# Nanobody variants against a CDC48 N-terminal subdomain protein

The target is a CDC48 N-terminal subdomain domain-containing protein from Desulfurococcaceae.

Target sequence: MLSSESGSPQQPQKRDIKQLVAVIPPASEMLGRGVKKIPERRVRIRLREGIPENTIYVSSKLAGELGIKDMAQVSVSGKKLTLRVLISEDLPEGEVWANADFMRKNGISDNSMVTLRSA

Starting nanobody, numbered sequentially along the chain: EVQLQASGGGLVQAGGSLRLSCAASGSNFTIVSMAWYRQSPGKERELVAKSIVDVTKYADSVKGRFTISNDAAKNTVDLQMNSLKPEDTAVYYCNAKVYDLWKRSPYPDDVWGQGTQVTVSS

Predicted structure:
């Protein structure tokens, strides 16, 4: 059993919601008419033994930026994998975590850069 | 649904040791993380130690003295507390972040166990 600690920045952030306090606009305007979601982002993938197969841990901030609901696509070097998303706030910025055995079988190495997008 | 049962608290003299245990029970869930928090009278509940998959995190005040460990076969997380000080006196709570496989939600639920009192006498 390992007791090592890896980079562990606290990600205490709740979703950022912008609103006008003095005047309450319609809910659609408050919830993000001016917020753009990006279609994809390159992220570092880390492989962990205890994560379920076909699963990727993603922060709520990153999922929000990409419009991810419950499924995401990871791609690298012409390979594409669709994975079930589980939200975790304990990830270092710019990282996602996935199952080690599953990703290695699909040719994806620990600590490599991959493209993440909503599926 | 998931339930947490905490145990192992008690009275100990400064410099002594205690081991807390937290067991998760239920079906059709995935545990993302398990943690111990503590709360002293008049203070906010604070994180003591957290286990996220194979990564551990500790409050600065307990580093080097406390060790969190898990047993995936038993769905338990333990907190070994050594070199206890009077300021460690608190009610300790275990917490788990879990996914309910039937709900298809990517967001975990927080589950809390009952508190267990730890009292460190000088």
């Amino acid at each position: 059993m390992l007791s090592s600690e890896s980079g562990s920045p606290q990600q205490p952030q709740k979703r950022d919601i912008k609103q006008l306090v003095a005047v309450i606009p319609p809910a659609s305007e408050m919830l993000g008419r001016g917020v753009k979601k990006i279609p994809e982002r390159r992220v570092r993938i880390r492989l962990r033994e205890g994560i379920p197969e076909n699963t990727i841990y993603v922060s709520s901030k990153l999922a929000g930026e990409l419009g991810i609901k419950d499924m995401a696509q990871v791609s690298v070097s012409g390979k594409k994998l669709t994975l079930r998303v589980l939200i975790s706030e304990d990830l270092p910025e710019g990282e996602v975590w996935a199952n080690a055995d599953f990703m290695r079988k699909n040719g994806i190495s620990d600590n490599s850069m991959v493209t993440l997008r909503s599926a | 649904e998931v339930q947490l049962q905490a145990s192992g608290g008690g009275l100990v003299q400064a410099g002594g040791s205690l081991r807390l245990s937290c067991a998760a029970s239920g079906s059709n869930f995935t545990i993302v993380s398990m943690a111990w928090y503590r709360q002293s009278p008049g203070k906010e509940r604070e994180l003591v130690a957290k286990s996220i998959v194979d990564v551990t995190k500790y409050a600065d005040s307990v580093k080097g003295r406390f060790t969190i460990s898990n047993d995936a076969a038993k769905n338990t997380v333990d907190l070994q507390m050594n070199s206890l000080k009077p300021e460690d006196t608190a009610v300790y709570y275990c917490n788990a972040k879990v996914y309910d496989l039937w709900k298809r939600s990517p967001y975990p639920d927080d589950v809390w166990g009952q508190g267990t009192q730890v009292t460190v006498s000088s």

All structures and binding effects described here were computed, not measured.

## Variant 1

Tyr99→Asp and Pro108→Asp, both in the binder's CDR3, yielded a much looser predicted binder than the starting parent. Asp99 formed a salt bridge with target Arg84 but lost the tyrosine's hydrogen bond to the target's Ile87 backbone. Asp108 only grazed Ile87, where proline had packed, and the pose shifted. The new charge pair apparently could not compensate.

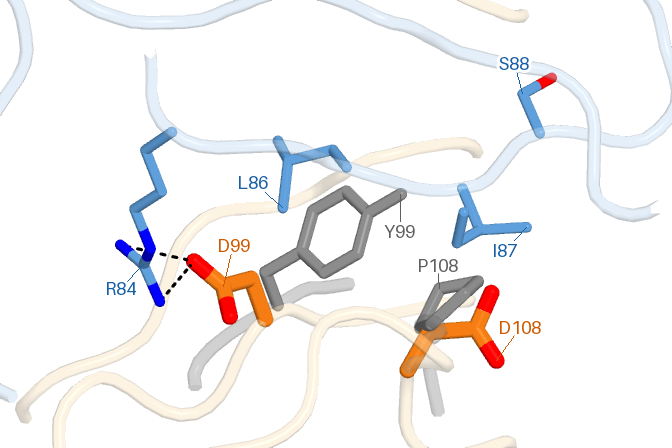
Tyr99→Asp and Pro108→Asp near target Arg84, Leu86 and Ile87, with old side chains gray, new ones orange and target residues blue. The close-ups each come from a single predicted structure, whose polar contacts are dashed; the text goes by what most predictions agree on, which may be fewer bonds.

## Variant 2

With Ile52→Leu in CDR2 and Tyr107→Ser in CDR3, the binder was predicted to underperform the parent badly. Leu52 kept its packing on target Asp90 and Trp97 and added Tyr57, but the small serine nearly lost target Ile87. The binder moved, and its Lys57 lost a salt bridge to Asp90.

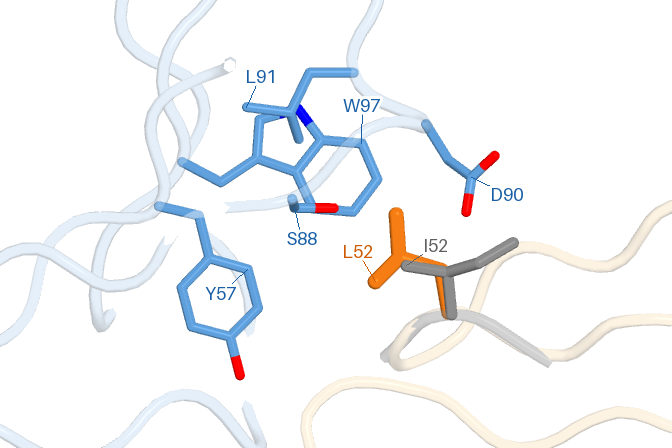
Ile52→Leu near target Tyr57, Asp90 and Trp97, with the parent superposed on the new pose.

## Variant 3

With Val55→Phe in CDR2 and Pro108→Ser, the modelled association seemed to deteriorate. Phenylalanine packed on target Trp97 as valine had, finding no new partner. Ser108 made no stable contact in the shifted pose, so losing proline's nonpolar contact with target Ile87 may have mattered.

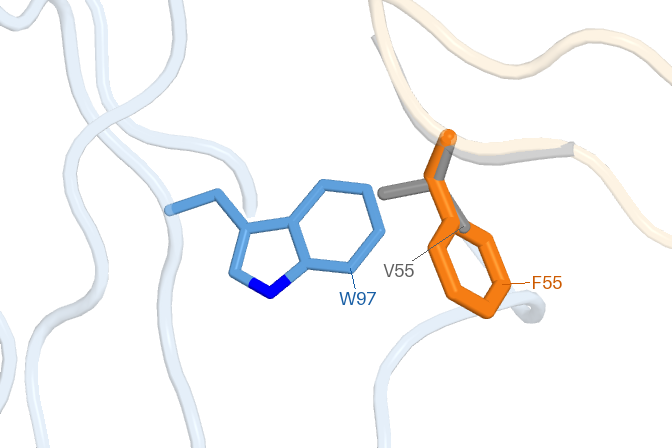
Val55→Phe beside target Trp97, with the parent superposed on the new pose.

## Variant 4

Val55→Glu and Pro106→Ala in CDR3 yielded a looser predicted binder. Glu55 stayed against target Trp97 and added a salt bridge to Arg48. Ala106 kept the backbone hydrogen bond to target Ile87 and the packing on Val85 and Ile87, but lost Asp70. Removing proline's ring may also have made the loop more flexible.

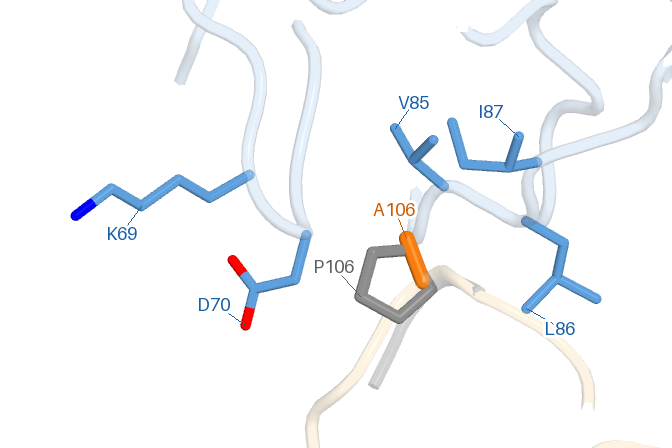
Pro106→Ala near target Asp70, Val85 and Ile87.

## Variant 5

With Asp54→Pro in CDR2 and Leu101→Phe in CDR3, the binder fell far below the parent in the predictions. Uncharged proline replaced a salt bridge to target Arg48 with simple packing. The pose changed, and binder Val53 lost target Arg48, Gly50 and Ile51. Position 101 remained marginal to the interface, making the CDR2 disruption the likelier cause.

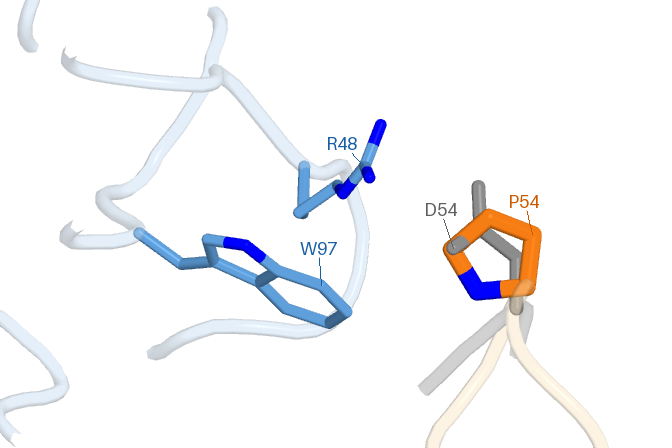
Asp54→Pro near target Arg48 and Trp97, with the parent superposed on the new pose.

## Variant 6

With Val53→Arg in CDR2 and Tyr99→Arg, the computed association seemed to deteriorate sharply. Arg53 retained valine's packing and added hydrogen bonds to target Tyr57 and the Gly50 backbone. Arg99 lost the bond to target Ile87, and the pose shifted. Both new positive charges lay by target arginines, Arg48 and Arg84 respectively, so repulsion was a plausible cost, especially at position 99.

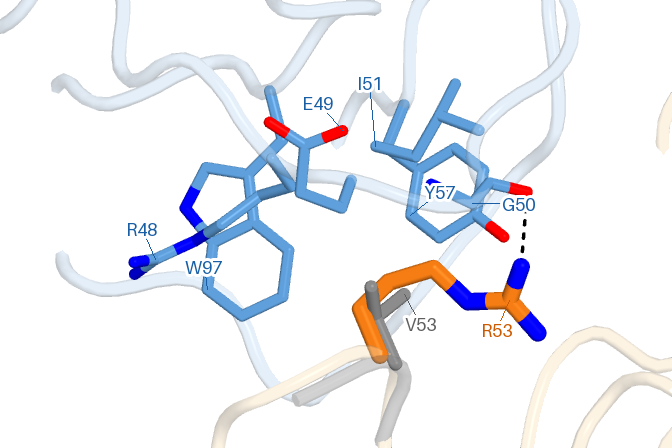
Val53→Arg among target Arg48, Gly50, Ile51 and Tyr57.

## Variant 7

Thr56→Ser in CDR2 and Tyr107→Phe yielded a looser predicted binder. Neither residue at position 56 engaged the target consistently, and Phe107 packed on target Ile87 as tyrosine had. The pose moved, but the contacts did not explain the decline.

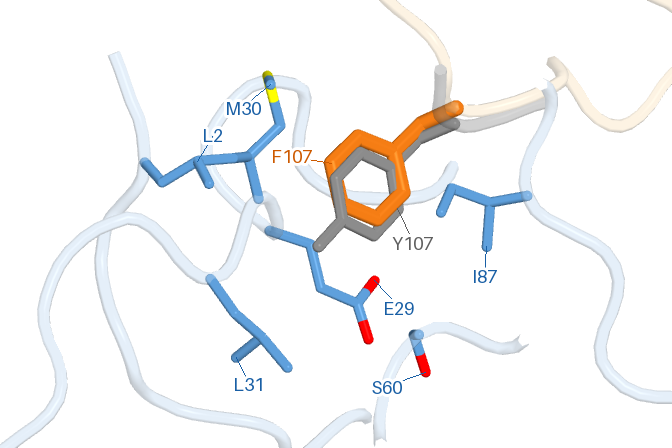
Tyr107→Phe with target Met30, Leu31 and Ile87, the parent superposed on the new pose.

## Variant 8

With Ile52→Asn and Pro106→Ala, the binder was expected to underperform the parent by a wide margin. Asn52 hydrogen-bonded to target Ser88 and kept Trp97 but stopped packing on Asp90. Ala106 again lost target Asp70, while gaining a backbone bond to Lys69 in a shifted pose. The added polar bonds seemed a poor exchange for the packing.

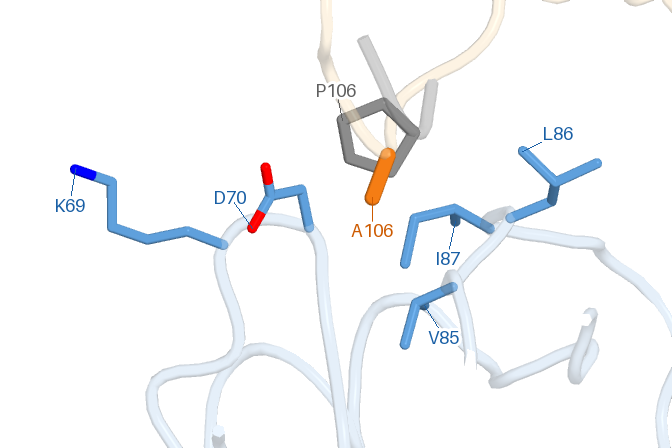
Pro106→Ala near target Lys69, Asp70, Val85 and Ile87.

## Variant 9

With Val55→Ala and Pro106→Phe, the predicted association deteriorated greatly. No reliable pose emerged, so the new contacts could not be read. Alanine may have been too small to cover target Trp97, or phenylalanine too bulky where the binder's backbone met target Ile87.

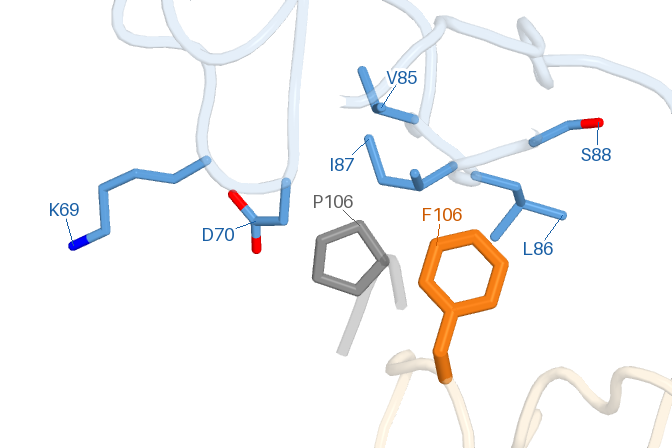
Pro106→Phe near target Asp70, Val85 and Ile87, with the variant superposed on the parent's pose.

## Variant 10

Tyr99→Trp and Pro108→Glu yielded a far looser predicted binder. Trp99 kept target Leu86 but lacked the bond to Ile87. Glu108 left Ile87 for target Ser88 and the Glu89 backbone, bringing its negative charge close to Asp90, a probable penalty. As the pose shifted, binder Lys57 lost its salt bridge and binder Pro106 lost target Asp70.

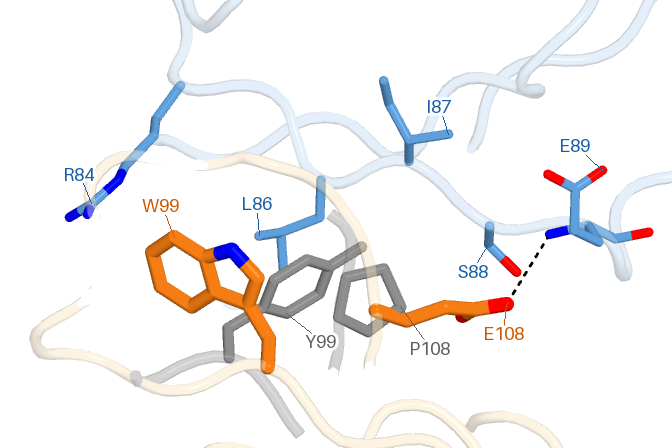
Tyr99→Trp and Pro108→Glu near target Leu86, Ile87, Ser88 and Glu89.

## Variant 11

With Ile52→Tyr and Tyr107→Leu, the modelled binder greatly underperformed the parent. Tyr52 kept target Asp90 and Trp97 and added a hydrogen bond to the Asp90 backbone, while Leu107 still packed on target Ile87. The pose changed, but no lost contact accounted for the drop.

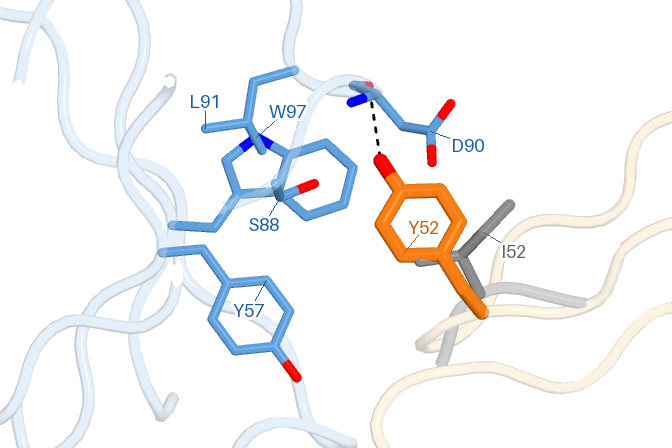
Ile52→Tyr near target Tyr57, Asp90 and Trp97, with the parent superposed on the new pose.

## Variant 12

With Lys57→Ile and Tyr58→Asn in CDR2, the predicted association seemed to hold. Isoleucine gave up lysine's salt bridge and hydrogen bond to target Asp90, and position 58 had no lasting contact either way. Those bonds therefore looked dispensable, perhaps because binder Lys50 also paired with Asp90. The starting design remained the parent.

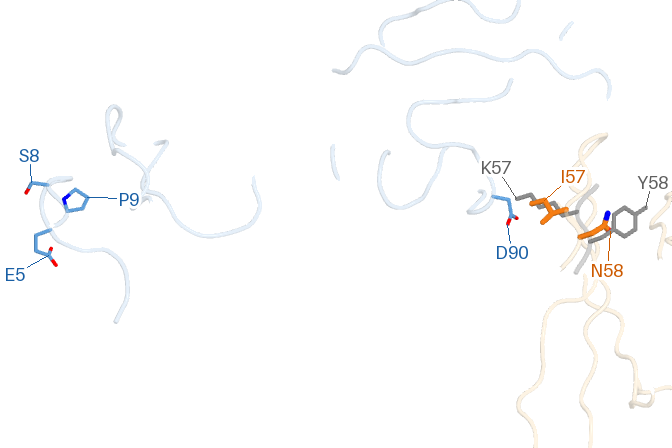
Lys57→Ile and Tyr58→Asn with target Glu5, Ser8, Pro9 and Asp90.

## Variant 13

Thr30→His in CDR1 and Ile52→Phe yielded a tighter predicted binder. Threonine had only brushed target Pro52, whereas histidine packed on it and hydrogen-bonded to target Tyr57. Phe52 extended isoleucine's contacts with target Asp90 and Trp97 to Tyr57, Ser88 and Leu91, suggesting that a flat, nonpolar ring suited this site. The pose shifted, and binder Val53 lost target Gly50. Either replacement could have driven the gain, and both entered the new parent.

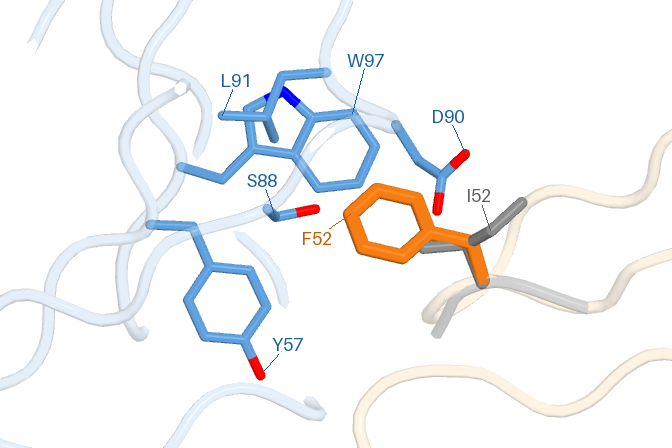
Ile52→Phe among target Tyr57, Ser88, Asp90, Leu91 and Trp97, with the parent superposed on the new pose.

## Variant 14

With Lys97→Gln and Tyr99→His in CDR3, the binder was predicted to outperform the parent. Gln97 lightly touched target Asp90, where lysine had made no stable contact. His99 kept target Leu86 without the bond to Ile87, so losing that bond could not by itself explain the earlier declines. Elsewhere, binder Arg104 gained a salt bridge to target Asp70, and binder Pro106 reached target Lys69, suggesting a better-seated loop. Both replacements were carried forward.

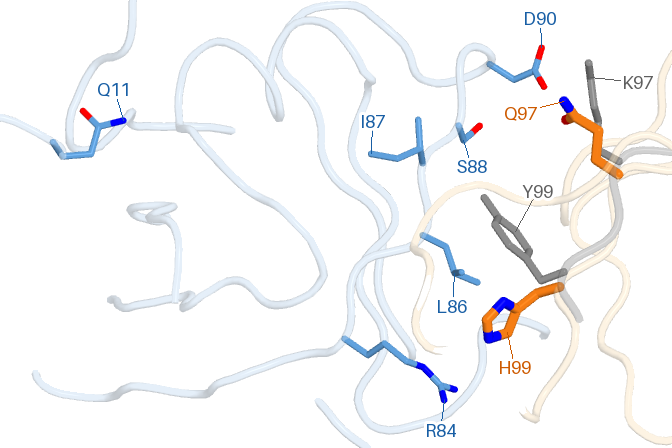
Tyr99→His and Lys97→Gln near target Leu86, Ile87 and Asp90.

## Variant 15

With Val32→Gly in CDR1 and Val53→Trp, the computed association seemed to improve. Trp53 kept target Arg48, Ile51, Tyr57 and Trp97, regained Gly50 and hydrogen-bonded to the Glu49 backbone. Gly32 largely gave up valine's contact with target Tyr57, possibly making room for the large ring. In the shifted pose, binder Val55 gained target Pro92, while binder Lys57 lost its salt bridge and Pro106 lost target Lys69. This variant became the parent.

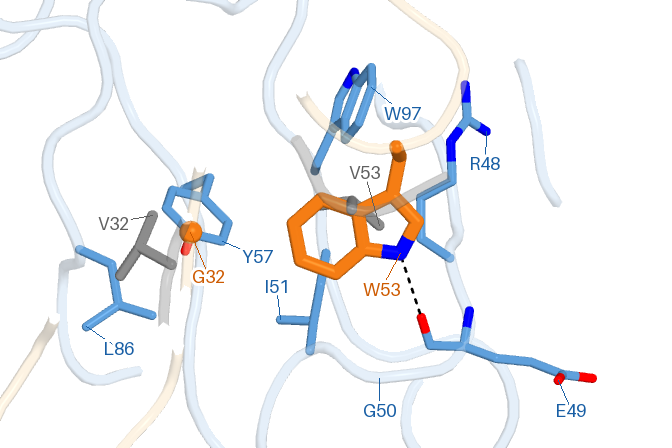
Val53→Trp and Val32→Gly near target Arg48, Glu49, Gly50, Ile51, Tyr57 and Trp97.

## Variant 16

Phe52→Tyr and Leu101→Ile yielded a looser predicted binder. Tyr52 hydrogen-bonded to the target's Asp90 backbone but stopped packing on Tyr57, Ser88 and Leu91. Ile101 gained a backbone bond to target Arg84. The pose shifted, binder Trp53 lost target Gly50, and binder Val55 lost target Pro92 and Trp97. Accommodating the added hydroxyl may have displaced CDR2, and neither replacement was kept.

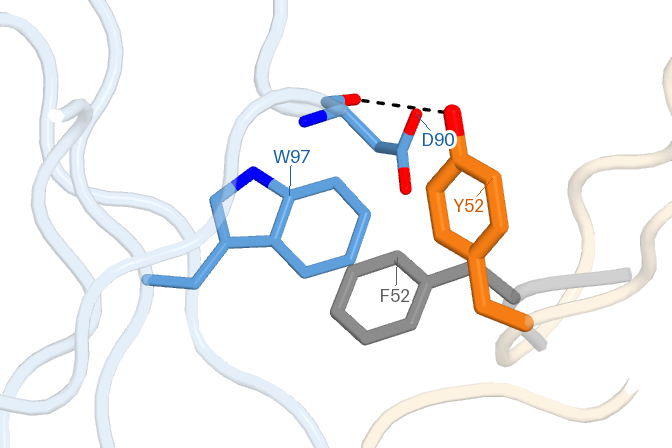
Phe52→Tyr near target Asp90 and Trp97, with the parent superposed on the new pose.

## What the predictions favor

Variant 15 was best overall, with a confidently modelled interface and far better predicted binding than the start. It carried Thr30→His, Val32→Gly, Ile52→Phe, Val53→Trp, Lys97→Gln and Tyr99→His.

Final sequence: EVQLQASGGGLVQAGGSLRLSCAASGSNFHIGSMAWYRQSPGKERELVAKSFWDVTKYADSVKGRFTISNDAAKNTVDLQMNSLKPEDTAVYYCNAQVHDLWKRSPYPDDVWGQGTQVTVSS

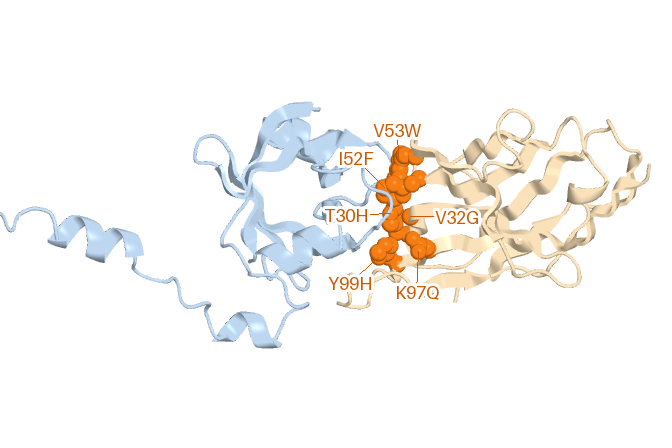
The final complex, with the target pale blue, the binder pale orange and side chains that differ from the start as orange spheres.

Every variant changed two positions, so individual preferences remain inferences. Around target Tyr57 and Trp97, the predictions favored broad aromatic packing from binder Phe52 and Trp53, supported by His30 and a compact Val55, with glycine at 32. Binder Asp54 and Lys50 supplied complementary charges to target Arg48 and Asp90, respectively.

Along the target strand from Arg84 to Ile87, they favored a modest ring at binder position 99, histidine, against Leu86, with backbone hydrogen bonds from binder Lys103 and Pro106. They also favored keeping binder Pro106, Tyr107 and Pro108, since every variant that altered one fared worse.

The predictions argued against hydroxyl or amide groups at binder position 52, charged or very bulky residues at 99, and like charges beside target Arg84 or Asp90. Extra hydrogen bonds and salt bridges repeatedly failed to make up for lost packing.